Interviewer: How does a binder grip a helical surface where charged and polar side chains surround a little exposed leucine? That is the problem on this GNAT family acetyltransferase from Spirochaetia.

The target: MDNFNPEPLSIRPFRPEDRNDVRALWKSAGLVRPWNNPDADINRKLRVDPELFLVAVWKEDLVGTVMGGYDGHRGWVNYLATDPEYRNRGIARKLVQHLETELLKRGCPKINLQIREENQEVRAFYEKLGYSVDAAISMGKRMIEDSLSQDIEPKS

The starting nanobody, numbered sequentially rather than by an antibody scheme: QVQLQESGGGLVQAGGSLRLSCAASGRTENIYMSAWFRQTPGKEREFVAAIYWSDGLPLYADSVKGRLTISRGNAKNTVSLQMNVLKPDDTAVYYCAALVVRRGKSSFYWGQGTQVTVSS

The two are predicted to dock like this:
């Protein structure tokens, strides 16, 4: 019986007033690189299934994000981030679980994501949640120049 | 493997209530999420409700929000669906489902279904 006081953590869609806190979180999590523009990414996402752009709030503090997508074939996990000061709370797992359910509502049969080859910790995290490596090569092509860098890395 | 058995279906008049139960047996310790789906003849199975075992967080399809409640027992062997203010449109076969997760693997299991019929 899980009869406990509700935690002060809530997960909800992104709201415009979250923008500054989201950018700060992404910077502290190392997701802001010279070749990407977080404001442009947010603006583009707000025009495409914004209900899949989720934030985690602990009381009044924004402590996590996930930017989910559904292209009619696959679901996608991008910009999964958590505040390192909020350890041992399962925030990333809860964000992914909320996104999984939102995708299930849409009939999404499979969820994909990309992980930098060297990032064994992130790989282990997703494997615990039932994700596995596909026998496939990921390829990308830059179409719009958001930055001056050689952005060949896919978003995680 | 996990086996799922629904119970509690039946005939009820509109405005009435039913409680569906799902018993899970076998290797239930790795159940990650339990869910209810329903299907009417000639249509695809439709998501109704889900609950995650890690924190008991429920999620509902918009069409049933506020009328149906998913709940779980202490052990990963019982999930219930309380159905209130039933409408003829709720008539369907209701299926219990479980998503079982092991490191790097996932498997989705279905029960046999239980008929719910709501008469006007």
């Amino acid at each position: 019986m899980d009869n406990f006081n509700p935690e002060p953590l809530s997960i909800r869609p992104f709201r415009p007033e979250d923008r500054n806190d989201v950018r700060a979180l992404w910077k502290s999590a190392g997701l802001v690189r010279p070749w990407n523009n977080p404001d442009a990414d947010i603006n583009r996402k707000l025009r495409v299934d914004p209900e899949l752009f989720l934030v985690a709030v602990w009381k009044e503090d924004l402590v996590g994000t996930v930017m989910g997508g559904y292209d009619g074939h696959r679901g996608w996990v991008n910009y999964l981030a958590t505040d390192p000061e909020y350890r041992n709370r399962g925030i990333a797992r809860k964000l992914v679980q909320h996104l999984e359910t939102e995708l299930l509502k849409r009939g999404c049969p499979k969820i994909n994501l990309q992980i930098r080859e060297e990032n064994q910790e992130v790989r282990a995290f997703y494997e615990k949640l039932g994700y596995s490596v596909d026998a496939a090569i990921s390829m990308g092509k830059r179409m719009i120049e958001d930055s001056l860098s050689q952005d060949i890395e896919p978003k995680s | 493997q996990v086996q799922l058995q629904e119970s509690g279906g039946g005939l009820v008049q509109a405005g009435g209530s039913l409680r569906l139960s799902c018993a899970a047996s076998g290797r239930t310790e790795n159940i990650y999420m339990s869910a209810w789906f329903r299907q009417t003849p000639g249509k695809e199975r439709e998501f109704v409700a889900a609950i995650y075992w890690s924190d008991g967080l429920p999620l509902y399809a918009d069409s049933v929000k506020g009328r149906l409640t998913i709940s779980r027992g202490n052990a990963k062997n019982t999930v219930s669906l309380q159905m209130n203010v039933l409408k003829p449109d709720d008539t369907a076969v209701y299926y219990c489902a479980a998503l079982v997760v092991r490191r790097g693997k996932s498997s989705f299991y279905w029960g046999q279904g239980t008929q719910v019929t709501v008469s006007s």

Designer: It has to pair with the polar groups while covering the greasy ones. All the structures and binding changes we discuss are computed predictions, not observations.

Interviewer: The first round brings Ser54Leu, Asp55Gln and Leu57Arg to the binder's CDR2. Ser54 hydrogen-bonds to target Arg93 and Gln97, Asp55 grazes Lys94, and Leu57 rests on His98. Is this a stronger binder?

Designer: No, it is predicted to be weaker, with no reliable pose. Losing a hydroxyl and adding positive charge near a basic patch may both hurt.

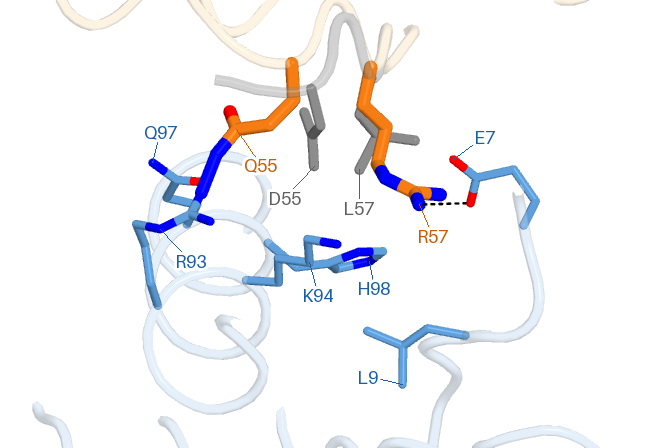
Leu57Arg and Asp55Gln near target Arg93, Lys94, Gln97 and His98, with old side chains gray, new ones orange and target residues blue. Each close-up shows one of several predicted models, with close polar atoms joined by dashes; some don't hold up in repeat predictions, and the text doesn't count them.

Interviewer: Gly56 in CDR2 has no steady target contact. How would Gly56Asn fare?

Designer: Likely better, and it becomes the running best. Asn56 makes no lasting contact either. Elsewhere, binder Ser106 settles on target Gly130 and binder Phe37 leaves target Leu104. The effect may come through loop shape.

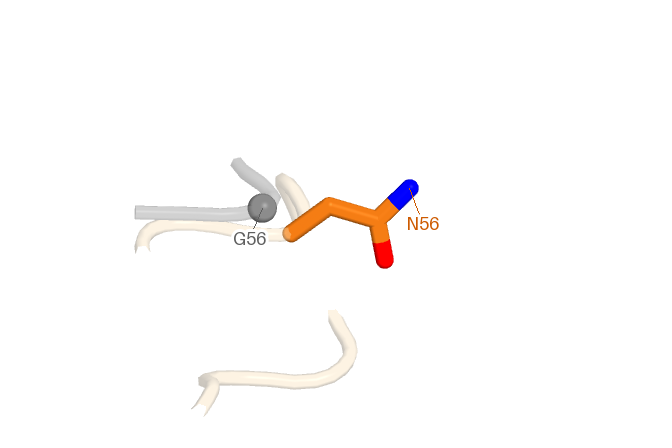
Gly56Asn, with no target residue close enough to draw.

Interviewer: Tyr52 in CDR2 packs on target Gln97 and hydrogen-bonds to its backbone and to Thr101. Which way does Tyr52Asn move binding?

Designer: Sharply upward in the prediction, so it is kept. Asn52 only brushes those residues, but binder Phe37 and Phe108 now pack on target Leu104 and binder Ser54 gains a bond to Gln97, while Ser106 loosens from Gly130. In this setting, a smaller residue may let the binder reseat.

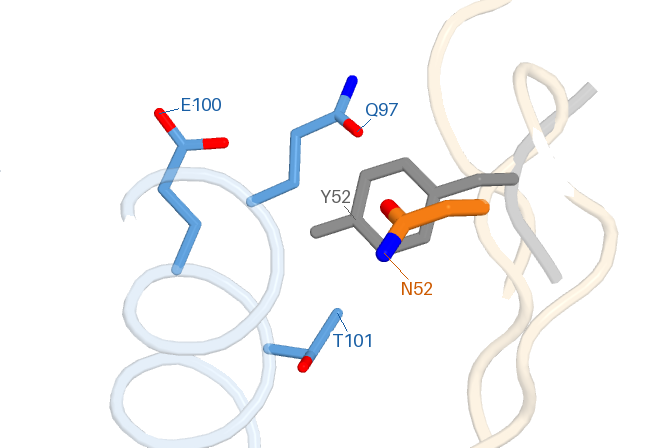
Tyr52Asn beside target Gln97, Glu100 and Thr101.

Interviewer: Next come Asn52Tyr, Asp55Asn and, in CDR3, Ser106Gly. The old residues lightly touch target Gln97 and Thr101, Lys94, and Gly130, respectively. Would that swap improve our hit?

Designer: No, it is a large predicted setback, without a dependable pose. It undoes the previous gain's mutation, but the other changes could matter as much.

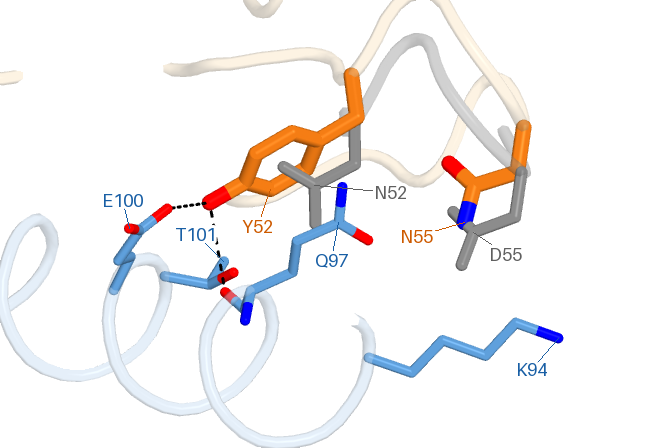
Asn52Tyr and Asp55Asn near target Lys94, Gln97, Glu100 and Thr101.

Interviewer: Take Asp55Asn alone, where the aspartate just reaches target Lys94. Is that stronger?

Designer: No, predicted binding is far weaker, again with no trustworthy pose. This version of the binder may rely on negative charge near that basic patch, though such slight contact hardly explains so large a drop.

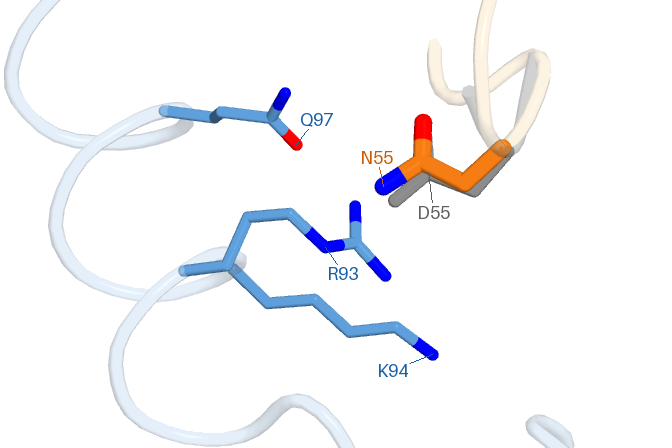
Asp55Asn laid onto the earlier design's pose, near target Arg93, Lys94 and Gln97.

Interviewer: Ser106 skims target Gly130. How would the binder fare with Ser106Asn?

Designer: Likely far worse. Asn106 packs on Gly130 and hydrogen-bonds to its backbone, but binder Val101 loses target Leu129, and binder Arg103 stops packing on Glu127 and moves away from the like-charged Lys128. The larger side chain seems to buy its bond by displacing CDR3.

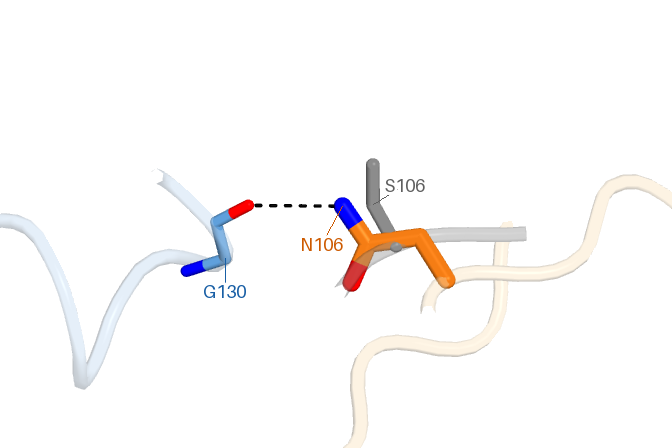
Ser106Asn beside target Gly130.

Interviewer: Now Ala50Gly in CDR2, with Gly104Asp and Phe108Pro in CDR3. Ala50 grazes target Thr101, Gly104 bonds backbone to backbone with Glu127, and Phe108 covers Leu104. Which direction?

Designer: Steeply downward in the model, and no convincing pose emerges. An aspartate beside a glutamate could be repelled, and proline removes an aromatic cover, but their effects can't be separated.

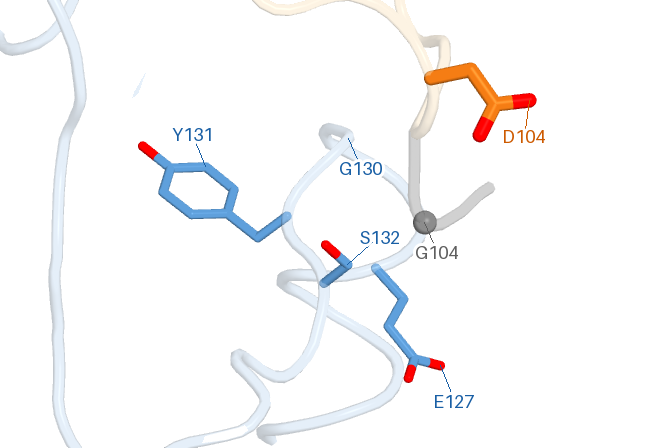
Gly104Asp laid onto the earlier design's pose, near target Glu127, Gly130, Tyr131 and Ser132.

Interviewer: Would Ser54His, Arg102Lys and Lys105Leu improve things? Ser54 bonds to target Arg93 and Gln97. In CDR3, Arg102 brushes target Glu127 and Gly130, and the binder's Lys105 brushes Gly130.

Designer: No, a major setback is predicted, with the pose unresolved. Histidine may be too bulky for the serine's niche, although the CDR3 mutations could also be responsible.

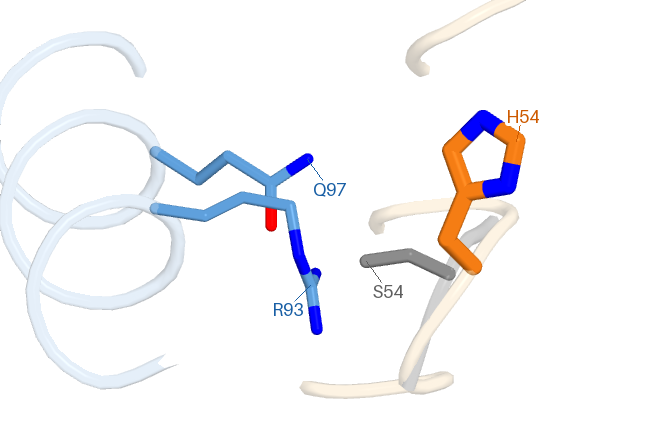
Ser54His laid onto the earlier design's pose, near target Arg93 and Gln97.

Interviewer: Consider Val101Thr, Arg103Gly and Lys105Leu, all in CDR3. Val101 packs on target Leu129 and Gly130, Arg103 lies against Glu127 and the like-charged Lys128, and binder Lys105 grazes Gly130. Stronger?

Designer: No, much weaker by prediction, and the placement is uncertain. Any relief of repulsion may be outweighed by losing arginine's packing and putting a hydroxyl against leucine.

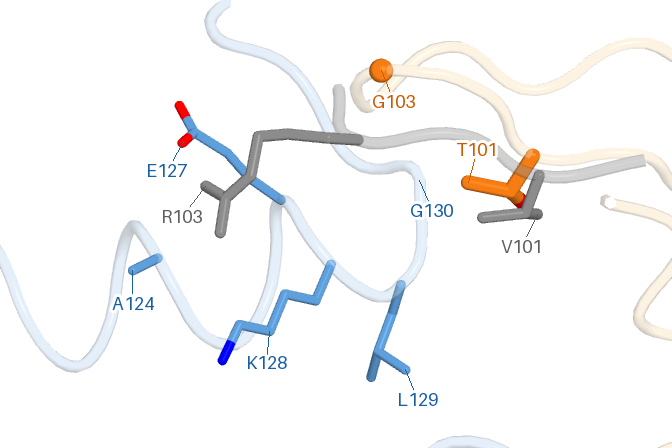
Arg103Gly and Val101Thr laid onto the earlier design's pose, near target Glu127, Lys128, Leu129 and Gly130.

Interviewer: How would Asn52Tyr, Pro58Ala and Lys105Gly fare together? Asn52 lightly touches target Gln97 and Thr101, Pro58 in CDR2 has no steady partner, and binder Lys105 skims Gly130.

Designer: Likely better, and all three carry forward. Tyr52 regains its packing and bonds at Gln97 and Thr101, Ala58 stays clear, and Gly105 brushes Gly130 and Ser132. Binder Asp55 forms salt bridges with target Arg93 and Lys94, and binder Phe47 packs on Thr101. The binder gives up Tyr32 and Ser54 contacts with Gln97, and Phe37's with Leu104. Perhaps more pliable loops accommodate tyrosine, so the preference at 52 depends on context.

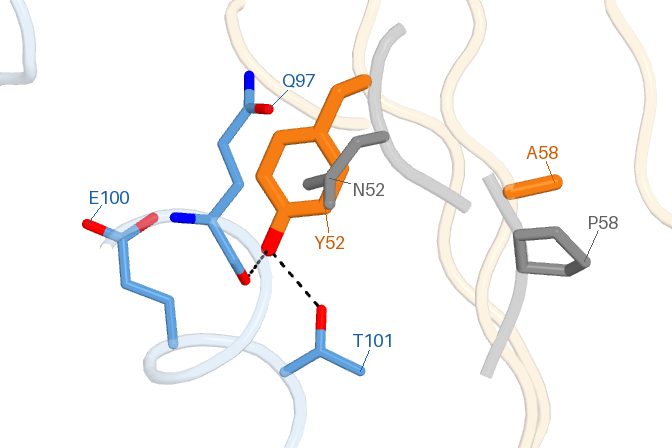
Asn52Tyr and Pro58Ala, with target Gln97, Glu100 and Thr101.

Interviewer: Then Ser34Met in CDR1, Asp55Asn and Val101Pro. Ser34 has no steady contact, Asp55 has those salt bridges, and Val101 packs on target Leu129 and Gly130. Which way does binding go?

Designer: Downward, the model says. Met34 finds no partner, Asn55 trades the bridges for a hydrogen bond to target Gln97, and Pro101 keeps only Gly130. Uncovering Leu129 is one plausible cost.

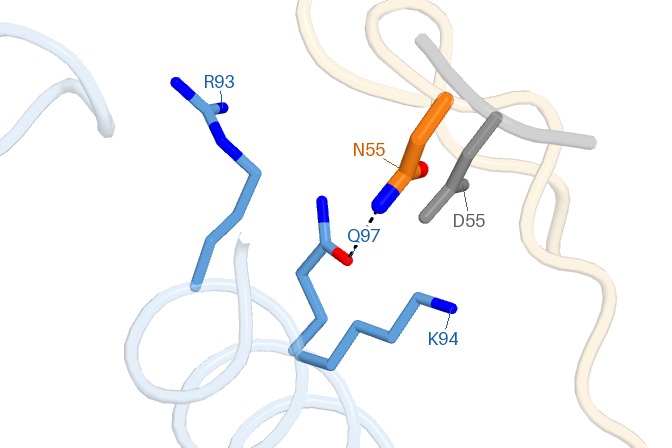
Asp55Asn near target Arg93, Lys94 and Gln97.

Interviewer: Would Asp55Asn by itself improve this running best, where the aspartate pairs with target Arg93 and Lys94?

Designer: No, it is predicted to be a lateral change and isn't adopted. Asn55 again bonds to Gln97, which apparently compensates here, unlike in the earlier design. That points to Met34 or Pro101 for the previous round's loss.

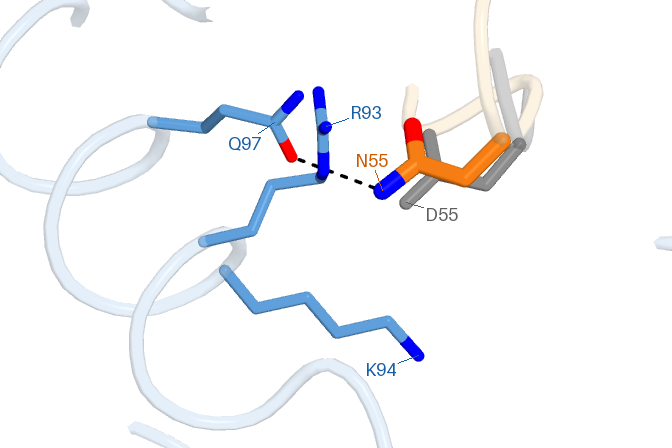
Asp55Asn alone, with target Arg93, Lys94 and Gln97.

Interviewer: Combine Asp55Asn with Val101Ile and Ser106Gly. Asp55 has its bridges, Val101 lies on target Leu129 and Gly130, and Ser106 grazes Gly130. Is it stronger?

Designer: No, it is expected to bind about as well, so the running best stands. Asn55 bonds to Gln97 and Ile101 keeps valine's contacts. Gly106 bonds backbone to backbone with Gly130, and binder Gly104's backbone bonds to target Ser132. Exposed hydrogen bonds may do little more than replace bonds to water.

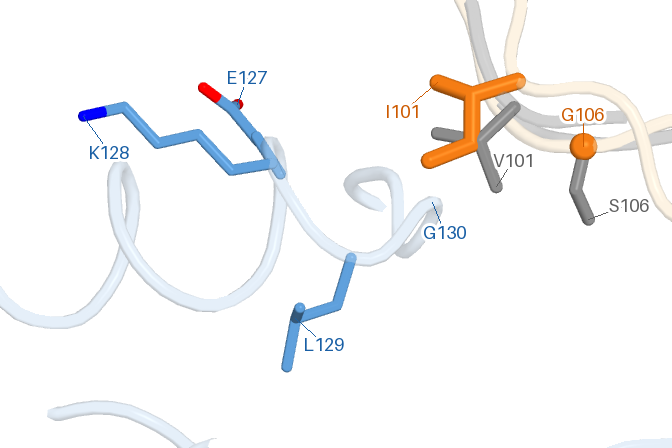
Val101Ile and Ser106Gly near target Glu127, Lys128, Leu129 and Gly130.

Interviewer: What about Ser54Gln, Leu59Asp and Val101Tyr? Ser54 bonds to target Arg93, Leu59 in CDR2 packs on His98 and Thr101, and Val101 on Leu129 and Gly130.

Designer: Likely far worse, with no credible pose. Aspartate puts charge into a packing contact, and the other two add bulk where room may be short.

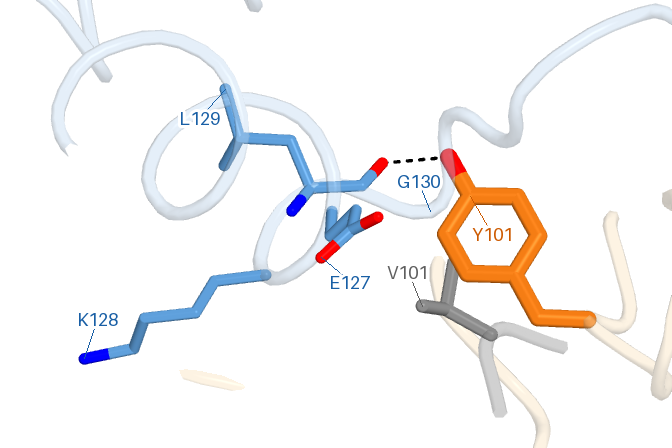
Val101Tyr near target Glu127, Lys128, Leu129 and Gly130.

Interviewer: Tyr52 packs on target Gln97 and bonds to its backbone and Thr101. In which direction does Tyr52Arg take binding?

Designer: Far downward in the prediction, leaving no well-defined pose. Neutral tyrosine and asparagine have each been accommodated, so a long cation may be unwelcome near target Arg93 and Lys94.

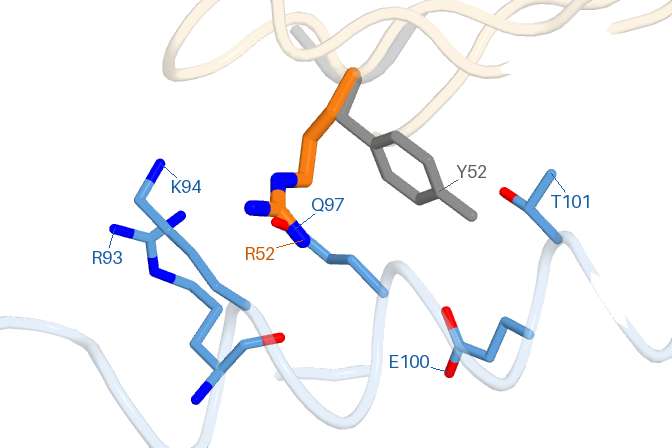
Tyr52Arg laid onto the earlier design's pose, near target Arg93, Lys94, Gln97, Glu100 and Thr101.

Interviewer: Would Asp55Asn, Leu99Asn and Val101Ile improve our hit? Asp55 bridges to target Arg93 and Lys94, Leu99 in CDR3 has no steady contact, and Val101 packs on Leu129 and Gly130.

Designer: Yes, an improvement is predicted, making this the running best. Asn55 bonds to Gln97, Ile101 keeps the packing, and binder Gly104 bonds to target Ser132. The similar variant that broke even had Leu99 and Gly106, so Asn99 or retaining Ser106 may matter. Asn99 has no steady contact, so any effect of it is presumably indirect.

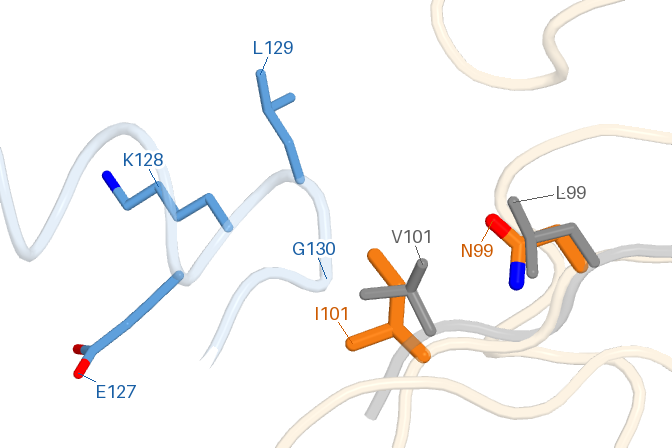
Val101Ile and Leu99Asn, with target Glu127, Lys128, Leu129 and Gly130.

Interviewer: Now Tyr32Val, Ala50Pro and Ser106Asn. Tyr32 in CDR1 bonds to target Glu100 and packs on it and Leu129. Ala50 grazes Thr101, and Ser106 rests on Gly130. A stronger binder?

Designer: No, a far weaker one in the model. Val32 only brushes Leu129 and Gly130, Pro50 still grazes Thr101, and Asn106 bonds to Gly130's backbone. Binder Tyr52 switches its bond from Thr101 to Glu100, Tyr60 loses its backbone bond to target Lys105, and Ile101 leaves Leu129. The missing ring may hurt, but Asn106 was also costly alone.

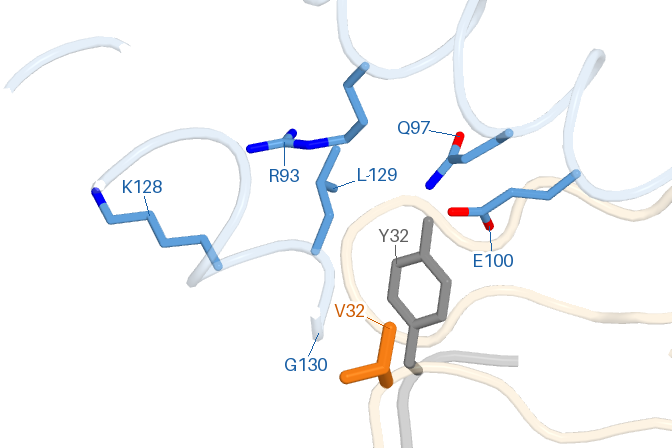
Tyr32Val near target Arg93, Gln97, Glu100 and Leu129.

Interviewer: How would Tyr32Ser, Leu57Val and Ile101Leu fare? Tyr32 holds target Glu100 and Leu129, Leu57 packs on Gln97 and His98, and Ile101 on Leu129 and Gly130.

Designer: Likely far worse. Ser32 has no steady contact, Val57 shifts to target Lys94, and Leu101 merely skims Lys128, Leu129 and Gly130. Binder Tyr52 exchanges its bonds to Gln97 and Thr101 for Glu100, and Ser54 loses Arg93. Packing seems to loosen across all three loops.

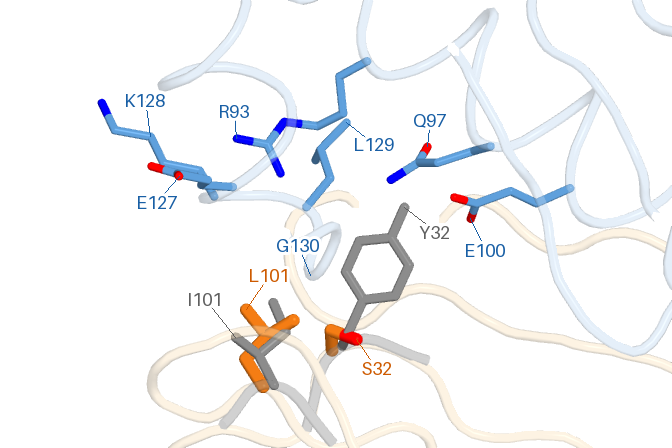
Ile101Leu and Tyr32Ser near target Glu100, Lys128, Leu129 and Gly130.

Interviewer: Which design is best overall?

Designer: The one carrying Asp55Asn, Gly56Asn, Pro58Ala, Leu99Asn, Val101Ile and Lys105Gly, with Tyr52 restored. It is predicted to bind far better than the start, with a confidently modelled interface.

Its sequence: QVQLQESGGGLVQAGGSLRLSCAASGRTENIYMSAWFRQTPGKEREFVAAIYWSNNLALYADSVKGRLTISRGNAKNTVSLQMNVLKPDDTAVYYCAANVIRRGGSSFYWGQGTQVTVSS

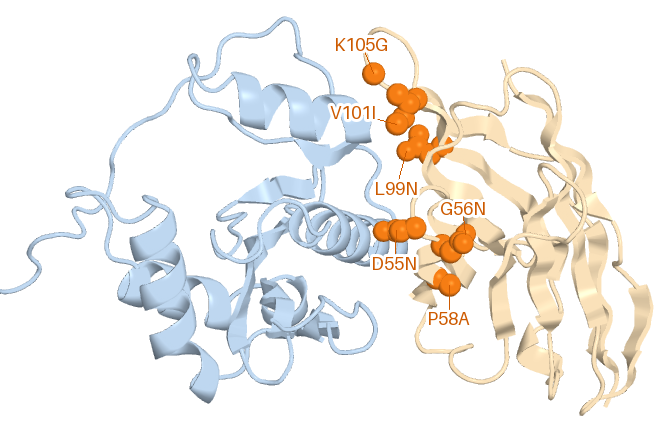
The final complex, target pale blue and binder pale orange, with side chains that differ from the start as orange spheres.

Interviewer: What does this target want from a binder?

Designer: The predictions favor neutral packing along the helix, edged with hydrogen bonds. Binder Tyr32 holds target Glu100 and Leu129, Tyr52 engages Gln97 and Thr101, and leucines 57 and 59 cover Gln97, His98 and Thr101. In the framework, Phe47 lies over Thr101, Leu104 and the target's Lys105, which also meets Tyr60's backbone and forms a salt bridge with Asp62.

Near target Arg93 and Gln97, they favor a small serine at binder position 54 and aspartate or, depending on context, asparagine at 55. In CDR3, valine or isoleucine at 101 suits target Leu129 and Gly130, with Gly104 bonding to Ser132 and a small residue at 106.

The clearest things to avoid are arginine at binder position 52 and asparagine at 106. Shrinking Tyr32, enlarging Ser54 and charging the leucine positions also look unfavorable, though those appear only in combinations. A new hydrogen bond seems a poor bargain when it costs the packing around it.